# Side-chain edits to a nanobody against a DUF6318 domain-containing protein

The starting design was a 118-residue nanobody (VHH) modelled on a DUF6318 domain-containing protein from an unclassified Phycicoccus.

Target: MAVPPAASKKTPEGAEAFARFYTESMDAAMVAGSSAEITALSLRSCNACTRLIKVVDERAAKGQHQEKRSFTLGASQLDPSSSNTRPIVEVLVTNAGGRIVDQEGVTVSKLGEERLNFRHTLAWRDGWRVEKSELIR

Starting design: QVQLVESGGGLVQAGGSLRLSCAASGSISDDMTMGWYRQAPGKERELVAAIYIGSGNTYYADSVKGRFTISRDNAKNTVYLQMNSLKPEDTAVYYCAANDFAYLSTYWGQGTQVTVSS

Predicted starting complex, target first:
């Protein structure tokens, strides 16, 4: 997925747009079985990002992936503790759940429906990058 | 995988106190959040309090601020909820949860009943 123009602006609105795009890119990575795009959008200092990348890569090594997209993004907002140089964005998600499947389409595991709140801390490095991420509920 | 075991629930009179414990078995990462949810009869499950493992930062629902305190014993992988000044409306099943960013999901305990009598 390409970073949208709105998410490429060094503004509070651009930061929020980027956080939403990154959140959708996490869902896309699980389905594609490829961590390349979320890796490019993450700083190495982001332990959570690194752990997510590892999960995607380990599943891919077993020939597994999430069967279909499952995120529906809800509201997002800048956290009150945000600054212009280090925006913090909360993104609400309904994760419909679904199946993790192997190369033959056989179900390996199932995921239930969840409501999630992601909290992304961003840094500007010739474009937004995720410095830290948390699943806060 | 993480398994969560709650303890400390029970019956208490209004104005009393209880301390809930949640012992985690398995790997806990600094990017995870642990916390307490509750579900009262006829209501949706709601977040009560959470602690961010890495930073130690805490969150409280408005309805419990000033009365409940969440804390963690890192050496024992245990999270506590100190519930003071309990009210009948605090009556619910309390669930320990661990939010794991890497799996984009939440691990749940089995729940412990808290009943506050008037």
């Amino acid at each position: 997925m390409a970073v949208p123009p709105a998410a490429s602006k060094k503004t509070p609105e651009g930061a929020e747009a980027f956080a939403r795009f990154y959140t959708e890119s996490m869902d896309a990575a699980m389905v594609a079985g490829s961590s390349a795009e979320i890796t490019a959008l993450s700083l190495r200092s982001c332990n959570a990002c690194t752990r997510l990348i590892k999960v995607v890569d380990e599943r891919a090594a077993k020939g597994q992936h999430q069967e279909k997209r499952s995120f529906t993004l809800g509201a997002s907002q800048l956290d009150p503790s945000s600054s212009n140089t280090r925006p913090i964005v909360e993104v609400l998600v309904t994760n419909a759940g679904g199946r993790i499947v192997d190369q033959e389409g056989v179900t390996v595991s199932k995921l239930g429906e969840e409501r999630l709140n992601f909290r992304h801390t961003l840094a500007w490095r010739d474009g937004w990058r995720v410095e830290k991420s948390e699943l806060i509920r | 995988q993480v398994q969560l075991v709650e303890s400390g629930g029970g019956l208490v009179q209004a104005g009393g106190s209880l301390r809930l414990s949640c012992a985690a078995s398995g790997s806990i990462s600094d990017d995870m959040t642990m916390g307490w949810y509750r579900q009262a009869p006829g209501k949706e499950r709601e977040l009560v309090a959470a602690i961010y493992i890495g930073s130690g930062n805490t969150y409280y629902a408005d309805s419990v601020k000033g009365r409940f305190t969440i804390s963690r014993d890192n050496a024992k992988n245990t999270v506590y909820l100190q519930m003071n000044s309990l009210k009948p409306e605090d009556t619910a099943v309390y669930y320990c949860a661990a939010n794991d960013f890497a799996y984009l999901s939440t691990y749940w305990g089995q729940g412990t009943q808290v009943t506050v009598s008037s």

All structures and binding changes were computed by a prediction model, and none was measured. Numbering is sequential along each chain and follows no antibody scheme.

The binder's CDR3 lay between the target's helices and strands, with Phe101 and Leu104 against a largely nonpolar patch. Binder Asp31 and Asp100 formed salt bridges with target Arg51, and binder Thr33 hydrogen-bonded to the backbone of target Leu135. Each variant was built on, and compared with, the best design so far, called the incumbent.

## N57R+L104F

Binder Asn57 in CDR2 had no steady contact, while Leu104 in CDR3 packed against target Met30, Leu52, Phe71 and Phe118. Predicted binding under N57R+L104F was improved, and the variant became the incumbent.

Phe104 kept those partners and reached target Met26, suggesting that the larger ring filled the hydrophobic pocket better. Arg57 lay near the like-charged target Arg119. Neither edit was tested alone.

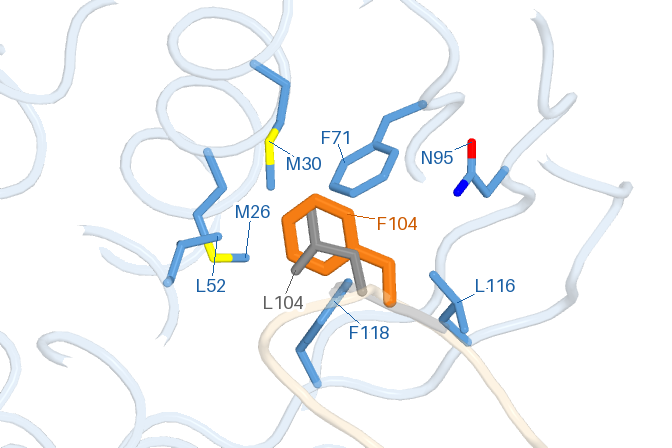
L104F, with the old side chain gray, the new one orange and target residues, including Met26, Met30, Phe71 and Phe118, blue. Here and below, any dashes link polar atoms that lie close in one sampled model; a bond that most other predictions lack is treated as absent in the text.

## F101L

Binder Phe101 touched target Met26, Ala48, Leu52, Phe118 and the Ser133–Leu135 strand. Per the model, F101L probably did not alter affinity, and the incumbent stayed.

Leu101 lost Met26 and Leu52 but kept the rest, while binder Arg57 gained a salt bridge to target Glu134. A sizeable aliphatic group apparently sufficed at position 101.

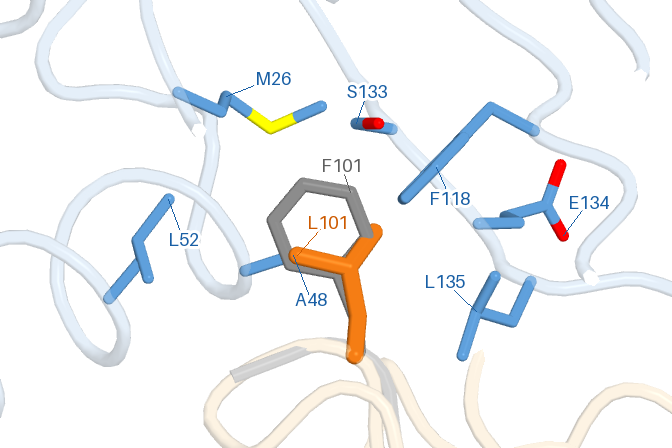
F101L beside target Met26, Ala48, Leu52, Phe118 and Leu135.

## F101L+F104S

This variant replaced both of the binder's pocket phenylalanines, which shared target Met26, Leu52 and Phe118. In the model, F101L+F104S hurt binding severely and was discarded.

No reliable pose emerged. Because F101L alone was tolerated, F104S was the likely cause, at least alongside Leu101. Small, polar serine would leave the pocket unfilled.

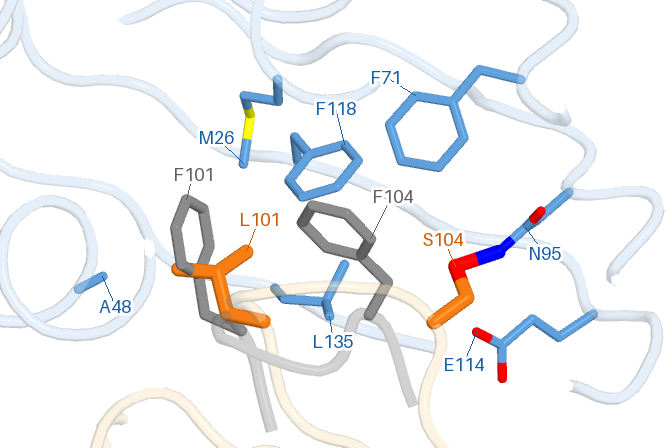
F101L+F104S with target Met26, Phe71, Phe118 and Leu135.

## F101E

Here glutamate replaced the binder ring lying against target Met26, Leu52 and Phe118. Predicted recognition of the target was far poorer, and the edit was dropped.

The model could not place this binder confidently. Burying a carboxylate among nonpolar residues, close to target Glu134, probably cost too much.

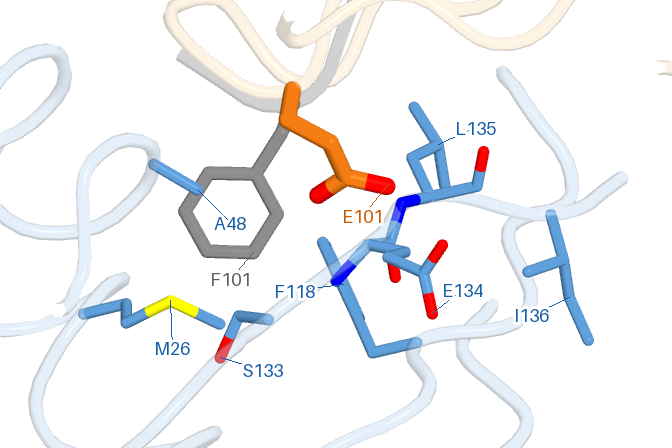
F101E laid onto the earlier design's pose, near target Met26, Phe118 and Glu134.

## D100E+T106E

In CDR3, Asp100 paired with target Arg51, and Thr106 hydrogen-bonded through its backbone to target Glu114. The D100E+T106E variant was predicted to engage the target much less strongly than the incumbent, which remained.

Its pose was uncertain. The longer Glu100 may have disturbed the salt bridge, and Glu106 may have repelled Glu114, but these effects were not separated.

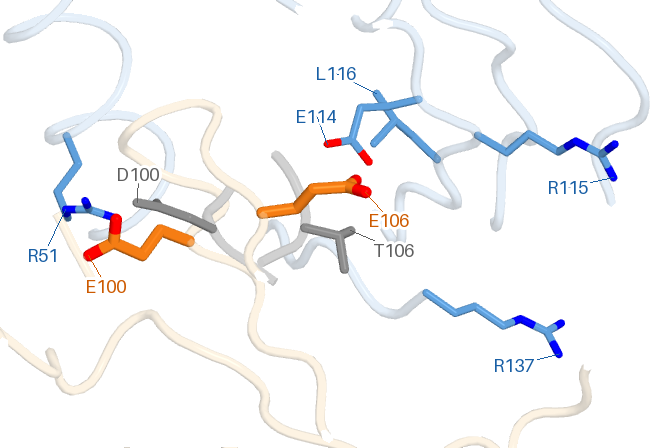
D100E+T106E laid onto the earlier design's pose, with target Arg51 and Glu114.

## F101S

Serine next replaced binder Phe101, which spanned the target's helical Met26 and Leu52 and its Ser133–Leu135 strand. Modelled binding under F101S was greatly impaired, and the edit was not kept.

No dependable pose was found. Since uncharged serine fared as glutamate had, whereas leucine was tolerated, the position seemed to need hydrophobic bulk.

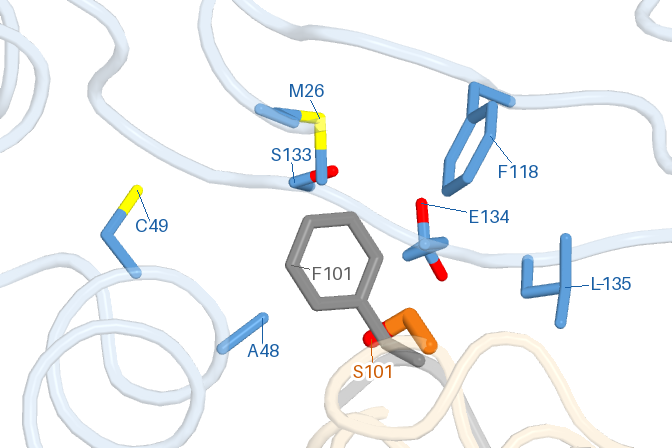
F101S with target Met26, Ala48, Phe118 and Leu135.

## S29G+Y103R

Binder Ser29 in CDR1 rested on target Arg51, and Tyr103 in CDR3 on target Val55. Per the model, S29G+Y103R probably left affinity unchanged, so the incumbent stood.

Gly29 made no steady contact. Arg103 still packed on Val55, despite nearing the positive target Arg51 and Arg59. Elsewhere, binder Arg57 paired with target Glu134, and binder Leu47 lost target Arg137. Both edited positions appeared permissive, although opposing effects could have cancelled.

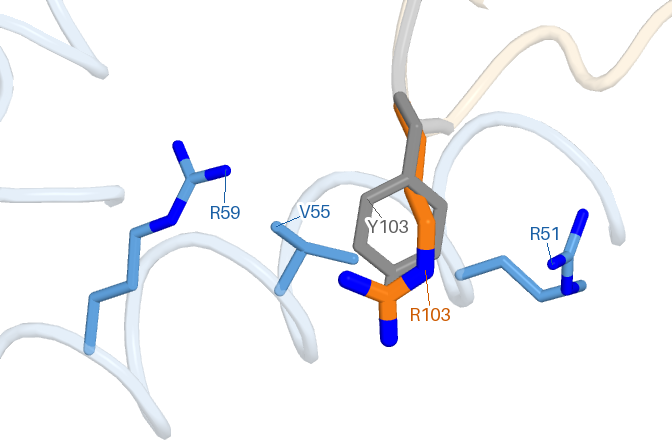
Y103R near target Arg51, Val55 and Arg59.

## Y52H+F104H

Binder Tyr52 in CDR2 lay on target Glu134 and Ile136, while Phe104 occupied the hydrophobic pocket. When evaluated computationally, Y52H+F104H hurt binding and was set aside.

His52 lost Ile136, and His104 lost target Met26 and Leu52. The smaller, more polar rings probably covered these nonpolar surfaces less well, though either edit could have dominated.

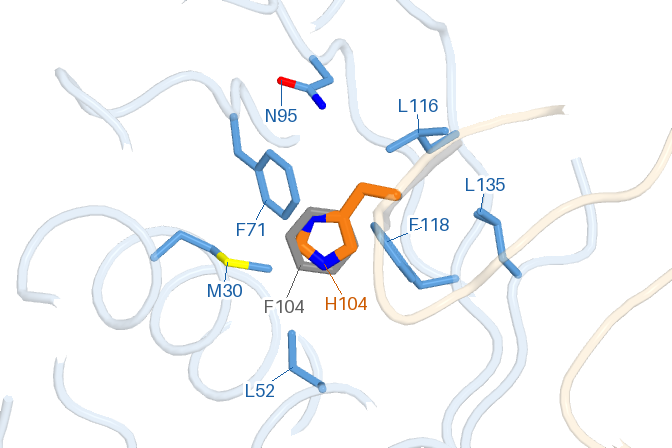
F104H among target Met30, Leu52, Phe71 and Phe118.

## A102Y

Binder Ala102 in CDR3 sat against target Arg51. In the A102Y variant, predicted recognition was much poorer, and alanine was retained.

The model gave no trustworthy pose. Tyrosine may have been too large to fit beside the helix, displacing the neighboring pocket residues.

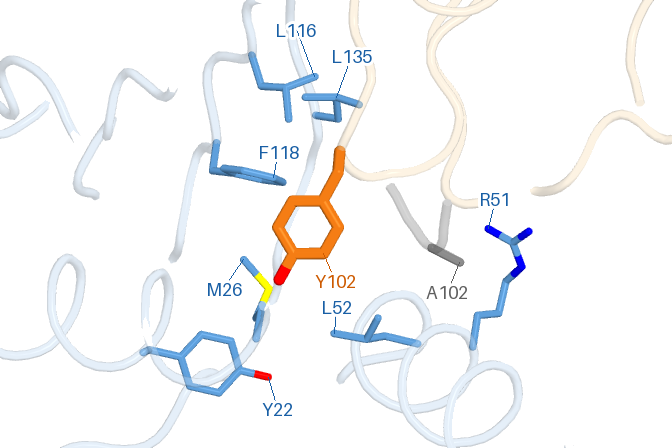
A102Y laid onto the earlier design's pose, near target Tyr22, Met26, Arg51 and Leu52.

## N99L

Binder Asn99 in CDR3 packed against target Leu135. The N99L variant was predicted to engage the target more strongly than the incumbent and replaced it.

Leu99 touched both Leu135 and target Arg137. A nonpolar side chain probably suited the leucine and the arginine's aliphatic stem better than an amide did. The salt bridge from binder Arg57 to target Glu134 also formed, but it had appeared in earlier variants without a net gain.

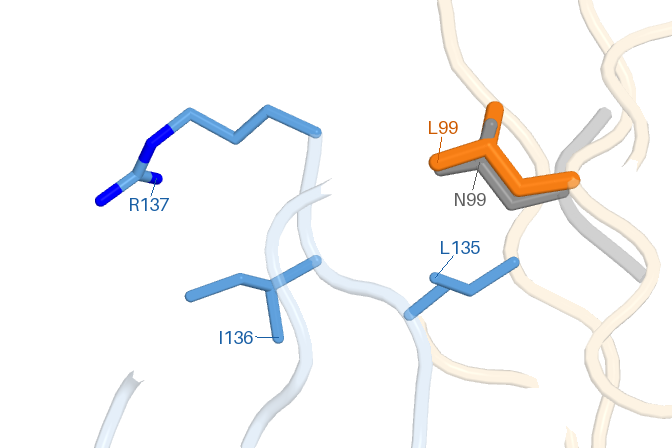
N99L beside target Leu135, Ile136 and Arg137.

## R57L+S105E

Binder Arg57 now paired with target Glu134 while lying near Arg119, and binder Ser105 only grazed target Glu114. Computed binding under R57L+S105E was impaired, and neither edit was kept.

Leu57 had no steady contact, and Glu105 merely brushed target Leu111 and Glu114. The lost salt bridge, the new acid near Glu114, or both could explain the decline.

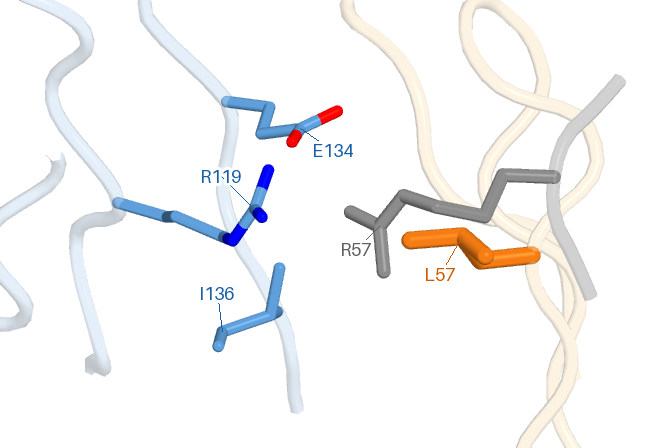
R57L near target Arg119, Glu134 and Ile136.

## L99F+D100E

Binder Leu99 packed on target Leu135 and Arg137, and Asp100 paired with target Arg51. Per the model, L99F+D100E probably lowered affinity, leaving the incumbent in place.

Phe99 kept only Arg137, while Glu100 lost the salt bridge and scarcely reached Leu135. Conserving hydrophobicity and charge was apparently insufficient when shape changed. Both variants containing D100E fared worse, but each carried another edit.

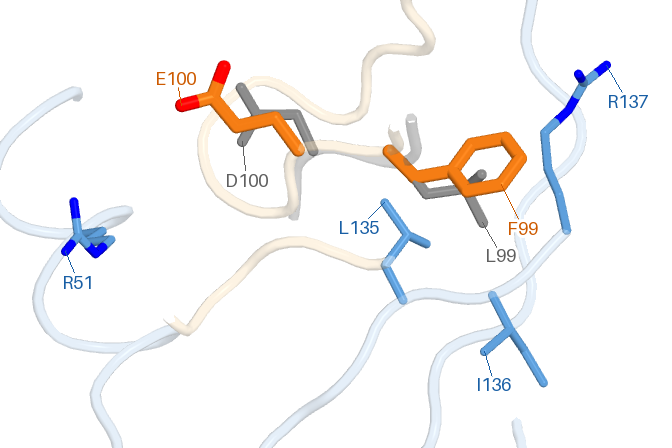
L99F+D100E with target Arg51, Leu135 and Arg137.

## F101Y

This edit added a hydroxyl to binder Phe101, then touching target Met26, Ala48, Leu52, Phe118, Ser133 and Glu134. In the model, F101Y neither helped nor hurt binding, and phenylalanine stayed.

Tyr101 kept those contacts, touched target Leu135 and hydrogen-bonded to Ser133. The ring preserved the hydrophobic bulk, and the new bond may only have repaid the cost of taking the hydroxyl out of water.

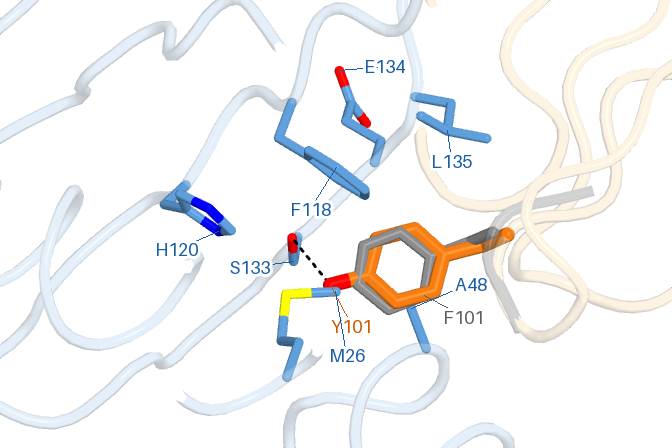
F101Y with target Met26, Phe118, Ser133 and Leu135.

## S29F+T106K

Binder Ser29 packed on and hydrogen-bonded to target Arg51, while Thr106 hydrogen-bonded to target Glu114. Predicted recognition was better in the S29F+T106K variant, which became the incumbent.

Phe29 gave up the hydrogen bond but still packed on Arg51. Lys106 lay along Glu114 and hydrogen-bonded to the backbone of target Arg115. An aromatic face against arginine and a positive charge near glutamate were both plausible contributors, and neither was isolated.

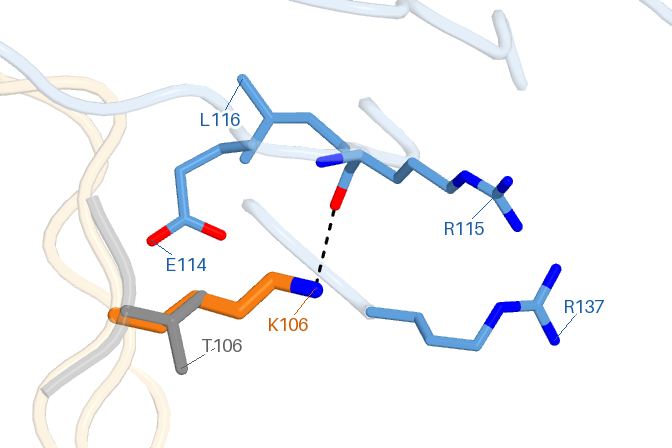
T106K beside target Glu114, Arg115 and Leu116.

## Y52R+K106T

Binder Tyr52 covered target Glu134 and Ile136, and Lys106 contacted target Glu114 and Arg115. The Y52R+K106T variant was predicted to engage the target less strongly than the incumbent and was not adopted.

Arg52 kept that packing and formed a salt bridge with Glu134, but approached the like-charged target Arg119. Binder Arg57 lost its own salt bridge and its packing on Arg119, suggesting that the binder's arginines competed for Glu134. Thr106 regained its bonds to Glu114, but the loss of lysine may also have contributed.

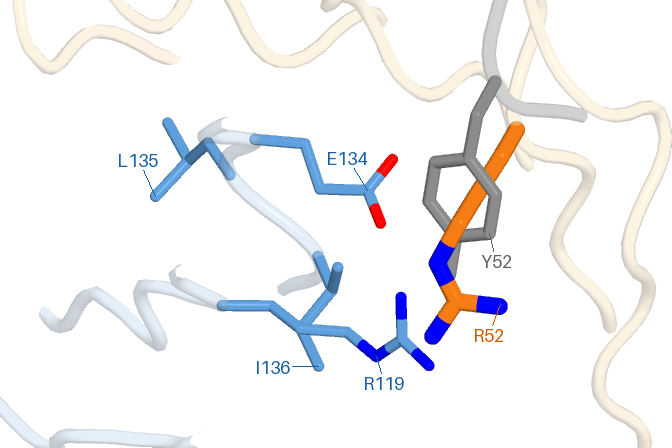
Y52R near target Arg119, Glu134 and Ile136.

## The final design

The best design carried S29F+N57R+N99L+L104F+T106K. Its interface was modelled confidently, and it was predicted to bind far better than the starting design.

Final design: QVQLVESGGGLVQAGGSLRLSCAASGSIFDDMTMGWYRQAPGKERELVAAIYIGSGRTYYADSVKGRFTISRDNAKNTVYLQMNSLKPEDTAVYYCAALDFAYFSKYWGQGTQVTVSS

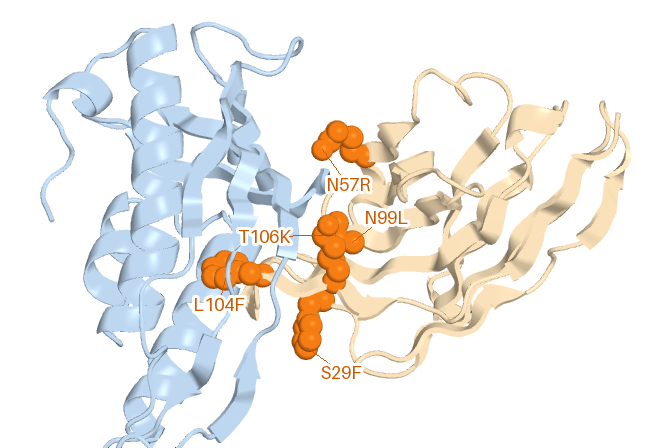
The final complex, with the target pale blue, the binder pale orange and side chains differing from the start as orange spheres.

## What the predictions favored

The predictions favored large hydrophobic side chains at binder positions 101 and 104, against target Met26, Met30, Leu52, Phe71 and Phe118. Position 101 accepted phenylalanine, tyrosine or leucine, and the best design had phenylalanine at 104. Leucine at 99, against target Leu135 and Arg137, was the only edit to improve predicted binding on its own.

Around this core, paired edits gave weaker support to binder Asp100 and Phe29 at target Arg51, Tyr52 on Ile136, Arg57 at Glu134, and Lys106 beside Glu114.

The predictions argued against serine or glutamate at binder position 101 and against tyrosine in place of the small Ala102. Less directly, they disfavored small or polar residues at 104, a longer acid at 100, added acids near target Glu114, and a second arginine competing for target Glu134.